Side-chain replacements in a minibinder against Verrucomicrobiales gluconokinase

The starting design is a 92-residue minibinder that lays two helices against gluconokinase from Verrucomicrobiales, with the first helix supplying most of the interface. Nothing here is measured: all structures and binding effects are computed predictions.

Target sequence: MGVSGCGKSTVGSLLAAKLGGKFFDGDDYHPQANIDKMASGQPLNDDDRQGWLESLRDLITSEAQAGRTAVIACSALKKKYRDLLREAGAEVSFIHLHGSRELLLERLTDRAAEGNHFMPATLLDSQLDTLEYPQGEPFTHILNISHSPASLADEAANQL

Starting binder: SLEFTPAERQALIAIVERDYMLIRVLDRQIPRFERELAAAEDDGDEAEARRLRAAIRRDRIIRARARVDFRRHDGELMARIRRQEAERRRRA

Modelled complex:
């Protein structure tokens, strides 16, 4: 988990490979109704996110019931979002990829130059303001994004 | 001039976030649908292939509009923030 630009998908893919599991991107699980609402010109509210988070919770339960390990990329910025995901029928661990505003902005600028992933600095600041830092939450591990993606995947695997 | 309130700032940020999220989601969904379309064509499942072609066409139109909207809304947000900061400096 973490704000955009922290490396969720890159680190998450590497971690899934280390655990012999499968990587899932949470953005693939938005209900069509949420996509339609955004296309109609309206932003999503917390109620709209509820259905999306429930889909991710159900994914976790389904994969665990099949005996598989799932690594899911999800921003999960608020504690109540994390608590909803913890309702899954399996133990849920959160890996928070933490970085300073300056480091995150530098990485977003680098990715924009590569043409892959663009997020404006104003939206980064909004995500950082929304972030409820997960220090002290159960089964939660905080990693510093100054480390390489491979090193972060190793650190995450060792703490799980 | 009209004041840029915290509520108006948050509303515009939500609009920019919507535009960004819609682009991001469709950037992932369109390639996924394209892979599913290829599989449906290989299987001879023409009903599924037609559904996927229509879905891809709709998603591309929506994404193109969202990209235009994003540039416009983000530009407006930045312009209003700059005016607010300049006014605060004049008052200090």
């Amino acid at each position: 988990m973490g704000v955009s630009g922290c490396g969720k998908s890159t680190v998450g893919s590497l971690l899934a490979a280390k655990l012999g599991g499968k990587f899932f991107d949470g953005d693939d699980y938005h209900p069509q109704a949420n996509i339609d609402k955004m296309a109609s010109g309206q932003p999503l509210n917390d109620d709209d996110r509820q259905g999306w988070l429930e889909s991710l919770r159900d994914l976790i339960t389904s994969e665990a019931q099949a005996g598989r390990t799932a690594v899911i990329a999800c921003s999960a910025l608020k504690k109540k979002y994390r608590d909803l995901l913890r309702e899954a029928g399996a133990e849920v661990s959160f890996i928070h990829l933490h970085g300073s505003r300056e480091l995150l902005l530098e990485r977003l600028t680098d990715r924009a130059a590569e043409g892959n992933h663009f997020m404006p600095a104003t939206l980064l600041d909004s995500q950082l303001d929304t972030l409820e830092y997960p220090q002290g939450e159960p089964f939660t591990h905080i990693l510093n994004i100054s480390h390489s993606p491979a090193s972060l995947a190793d650190e995450a695997a060792n703490q799980l | 001039s009209l004041e840029f309130t915290p509520a108006e700032r948050q509303a515009l940020i939500a609009i920019v976030e919507r535009d960004y999220m819609l682009i991001r989601v469709l950037d992932r969904q369109i390639p996924r649908f394209e892979r599913e379309l290829a599989a449906a064509e290989d299987d001879g499942d023409e009903a599924e292939a037609r559904r996927l072609r229509a879905a891809i066409r709709r998603d591309r139109i929506i994404r193109a509009r969202a990209r235009v909207d994003f540039r416009r809304h983000d530009g407006e947000l930045m312009a209003r923030i700059r005016r607010q900061e300049a006014e605060r400096r004049r008052r200090a």

The first helix runs past the target's Met38 and Pro43 and pairs arginines with its Asp25, Asp27 and Asp28. The second mainly meets target Phe118, Pro120 and Thr122.

The first design makes Met21Leu, where the methionine rests against target Met38. Predicted affinity increases over the start, so leucine is kept. It holds the same contact, and elsewhere binder Glu17 gains a hydrogen bond to target Ser126 and binder Arg58 a salt bridge to target Asp36. The less flexible leucine may seat the helix better.

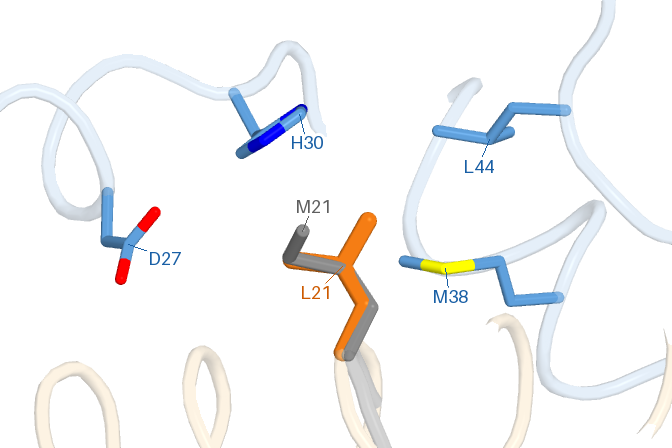
Met21Leu near target Asp27, His30, Met38 and Leu44, with the old side chain gray, the new one orange and target residues blue. Throughout, dashed lines are the polar contacts of just the one model drawn; the description keeps to bonds found in a majority of the models.

Next comes Val16Met+Tyr20Glu. Both old residues touch target Leu123, and the tyrosine also meets target Met119. Predicted affinity goes up, and both replacements carry forward. Those contacts survive, and Glu20 adds a hydrogen bond to target His117. A carboxylate plausibly suits that histidine, though Met16 may contribute too.

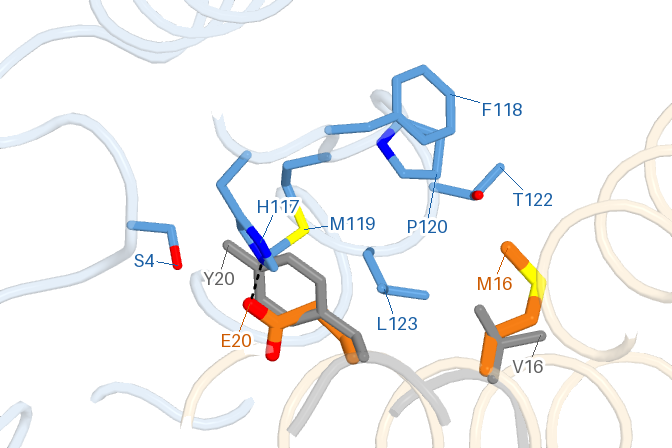
Val16Met+Tyr20Glu beside target His117, Phe118, Met119 and Leu123.

In Ala14Glu+Glu17Asn, the alanine has no steady partner, while the glutamate touches target Leu123 and hydrogen-bonds to target Ser126. The binder is predicted to hold about as strongly as the best design so far, which stays unchanged. Glu14 finds no partner either. Asn17 loses the leucine contact but keeps the hydrogen bond, which an amide can make without a charge.

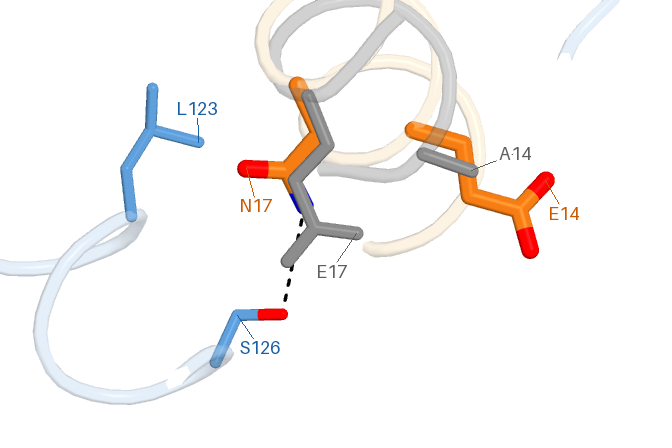
Ala14Glu+Glu17Asn with target Leu123 and Ser126.

Ile13Lys+Glu17Asn changes the same glutamate and an isoleucine that only grazes target Thr122, Leu123 and Ser126. On this prediction, binding would be weaker, and the pair is dropped. Asn17 preserves the glutamate's contacts and Lys13 leans on target Thr122, but binder Glu20 loses its packing against target His117. The lysine's charge has no partner, which may be the cost.

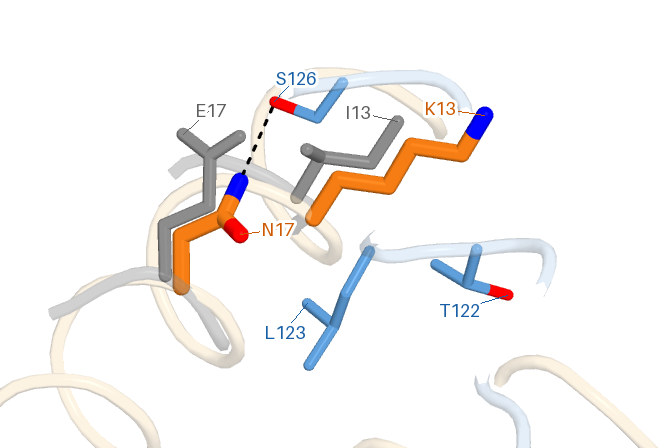
Ile13Lys+Glu17Asn with target Thr122, Leu123 and Ser126.

Ile13Lys+Glu20Tyr+Gln29Arg replaces that isoleucine, the glutamate bonded to target His117, and a glutamine that brushes target Gln32 and Ile35. Modeled affinity falls relative to the best design so far. Lys13 and Arg29 hydrogen-bond to target Ser126 and Gln32 respectively, but Tyr20 gives up the histidine, and binder Leu22 leaves target Ala39. The new bonds apparently fail to cover those losses.

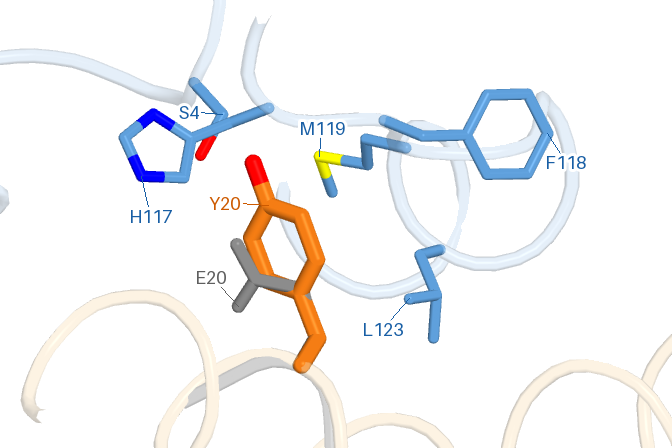
Glu20Tyr near target His117, Phe118, Met119 and Leu123.

Ile13Lys+Glu17Asn+Glu20Tyr again alters the residues facing the target from His117 to Ser126. As modeled, it appears to impair binding severely and is discarded. The histidine bond disappears, and binder Met16, Leu22 and Arg24 lose packing against target Leu123, Ala39 and Asp27 respectively. This design differs from Ile13Lys+Glu17Asn only at position 20 and fares worse, which supports glutamate there.

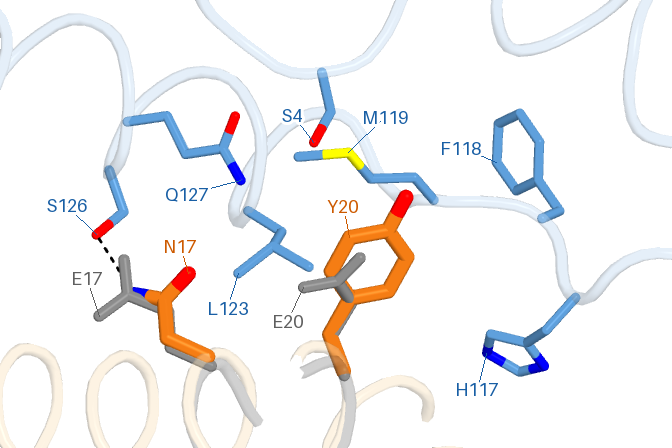
Glu17Asn and Glu20Tyr near target His117, Met119, Leu123 and Ser126.

On the second helix, Asp74Tyr replaces an aspartate lying against target Pro120. Computed affinity is roughly maintained, so the aspartate stays. The ring touches both the proline and target Phe118, but that extra nonpolar contact brings no clear benefit.

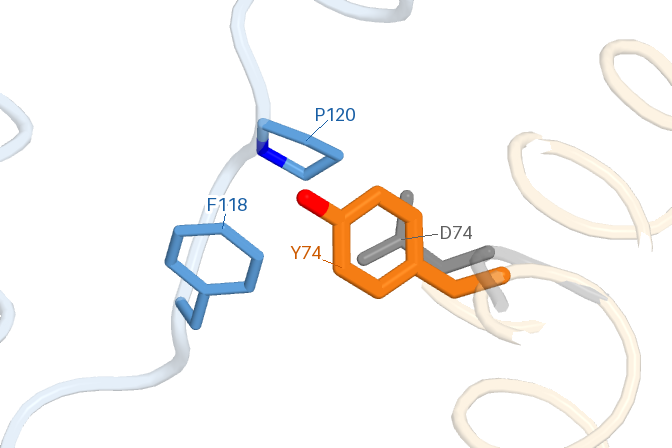
Asp74Tyr with target Phe118 and Pro120.

Ile13Lys+Glu17Asn+Asp74Tyr combines changes to residues near target Thr122, Ser126 and Pro120. Predicted affinity goes up, and all three are adopted. The binder shifts position: Lys13 and Arg9 form salt bridges with target Asp129, while Asn17 hydrogen-bonds to target Arg49 and, backbone to backbone, to target Leu44. Tyr74 lies against target Pro120 and Leu123 and bonds to target Thr122. Some contacts go, including binder Arg18's bond to the backbone of target Gly41. Neither the tyrosine nor the other pair helped separately, so they seem to support the new pose together.

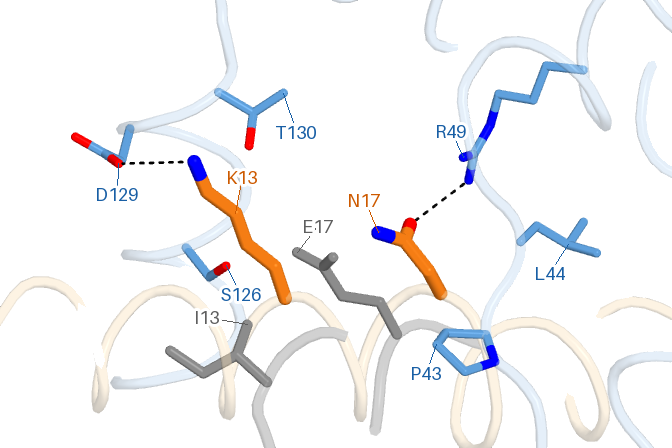
Ile13Lys and Glu17Asn near target Leu44, Arg49 and Asp129, with the old binder laid onto the new pose.

Arg9Ile replaces the arginine paired with target Asp129. The binder is predicted to bind much more weakly, and the change is rejected. Ile9 has no steady contact, and binder Lys13 also loses its salt bridge, turning to target Thr122. Positive charge at position 9 may help keep this end of the helix near the aspartate.

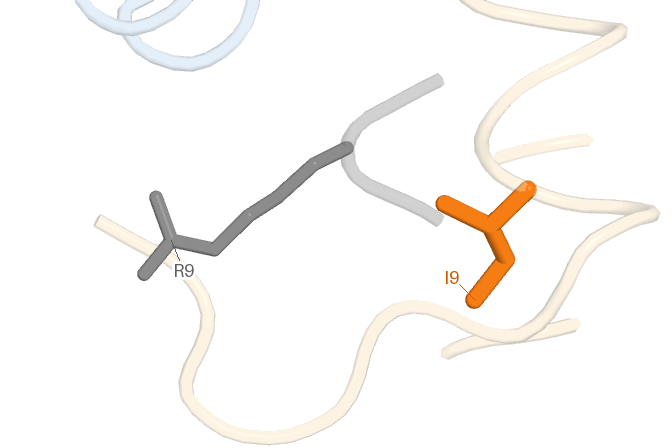
Arg9Ile, with the old binder laid onto the new pose and no target residue close enough to draw.

Phe70Tyr adds a hydroxyl to a ring that sits against target His117 and Leu123. On this prediction, binding would be far weaker, so phenylalanine stays. Tyr70 keeps only the leucine contact, the pose moves, and binder Arg9 and Lys13 both let go of target Asp129. The spot may not accommodate a longer side chain with a polar tip.

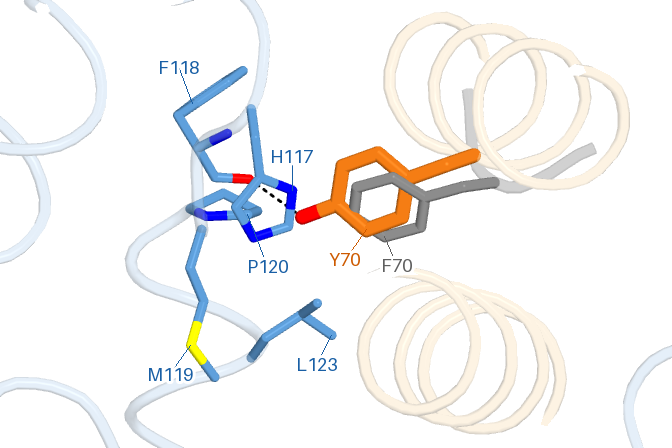
Phe70Tyr among target His117, Phe118, Pro120 and Leu123.

Lys13Ala+Leu22Arg changes the lysine paired with target Asp129 and a leucine touching target Met38 and Ala39. Modeled affinity falls sharply, and the pair is dropped. The binder cannot be placed reliably, so there are no new contacts to read. Either removing the salt bridge or putting a charge on a nonpolar patch could be responsible.

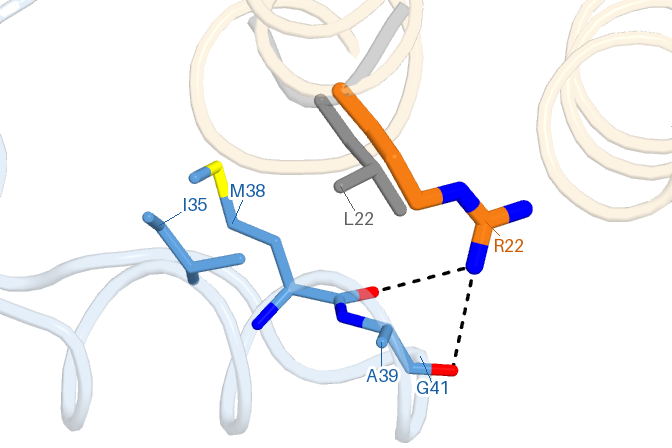
Leu22Arg near target Ile35, Met38, Ala39 and Gly41.

In Arg9Lys+Phe70Leu+Glu85Asn, the arginine pairs with target Asp129, the phenylalanine meets target His117 and Leu123, and the glutamate has no steady contact. The modeled combination appears to enhance binding and becomes the best design so far. Leu70 now touches target Phe118, as do binder Arg71 and Tyr74, and binder Lys13 adds a backbone hydrogen bond with target Ser126. Lys9 only skims target Ser126 and Asp129, so a salt bridge from position 9 seems dispensable, and Asn85 stays off the interface. Better packing around the target's phenylalanine is a plausible reason, but no replacement is isolated.

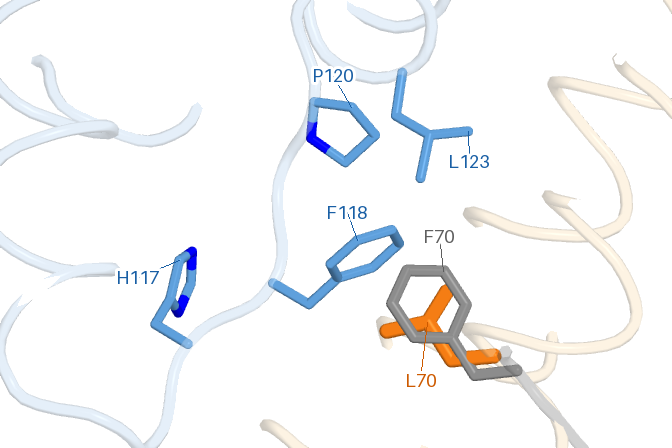
Phe70Leu with target His117, Phe118, Pro120 and Leu123.

Leu12Glu+Arg28Ala replaces a leucine at the fringe of target Thr122, Leu123 and Ser126, and an arginine paired with target Asp25 and Asp28. Computed affinity decreases greatly against the best design so far, which stands. Ala28 touches target Asp27 and Asp28 but cannot form salt bridges, Glu12 finds no partner, and binder Lys13 loses target Asp129. Both replacements make the binder more negative, which probably suits this acidic surface poorly.

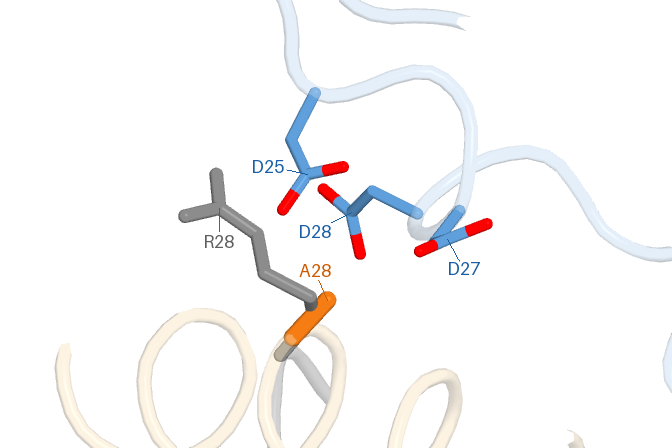
Arg28Ala facing target Asp25, Asp27 and Asp28.

Leu70Val+Met78Ser changes residues resting against target Phe118 and Thr122 respectively. Predicted affinity goes down steeply, and neither is kept. No dependable bound arrangement emerges. Both side chains are shorter and might leave gaps under the second helix, but their effects cannot be separated.

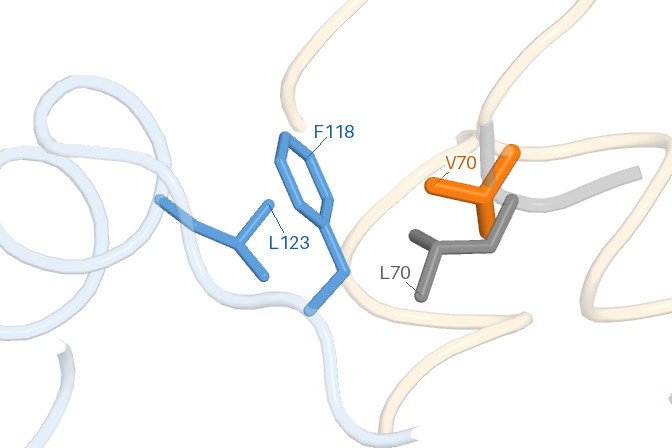
Leu70Val near target Phe118 and Leu123.

Lys13Asn+Arg71Leu replaces the lysine engaging target Ser126 and Asp129, and an arginine lying against target Phe118. The binder is predicted to bind more weakly, so both old residues stay. Leu71 retains the phenylalanine contact, while Asn13 only brushes target Ser126 and Thr130. Binder Lys9 takes over the salt bridge to target Asp129, apparently without making up the loss, though position 71 may share the cost.

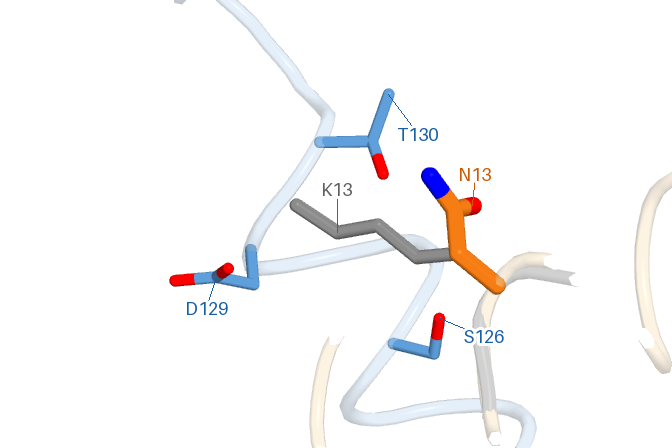
Lys13Asn near target Ser126, Asp129 and Thr130.

The best design overall carries Arg9Lys+Ile13Lys+Val16Met+Glu17Asn+Tyr20Glu+Met21Leu+Phe70Leu+Asp74Tyr+Glu85Asn. It is predicted to bind far better than the start, with a confidently modeled interface.

Final binder: SLEFTPAEKQALKAIMNRDELLIRVLDRQIPRFERELAAAEDDGDEAEARRLRAAIRRDRIIRARARVDLRRHYGELMARIRRQNAERRRRA

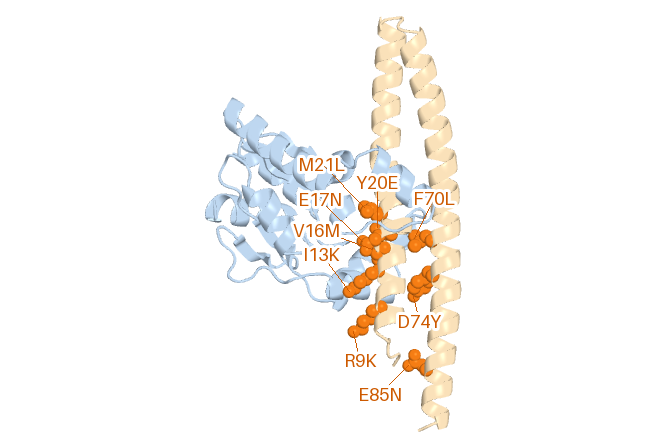
The final complex, with the target pale blue, the binder pale orange and side chains that differ from the start as orange spheres.

For this target, the predictions favor positive charge facing the aspartates: binder Arg24, Arg28 and Arg32 at target Asp25, Asp27 and Asp28, and binder Lys13 at target Asp129, with a basic residue nearby at position 9. The lysine is favored together with binder Asn17, which bonds to target Leu44 and Arg49, and binder Tyr74, which bonds to target Thr122.

They also favor nonpolar cover, with binder Leu21 and Leu22 over target Met38, binder Met16 against target Met119 and Leu123, and binder Leu70 and Met78 against target Phe118 and Thr122. Glutamate is preferred to tyrosine at binder position 20, although its histidine bond is absent from the final model. The clearest things to avoid are isoleucine at binder position 9 and tyrosine at 70. On weaker evidence from combined replacements, the predictions also disfavor removing the charges at 13 or 28, adding charge at 12 or 22, and shortening 70 and 78.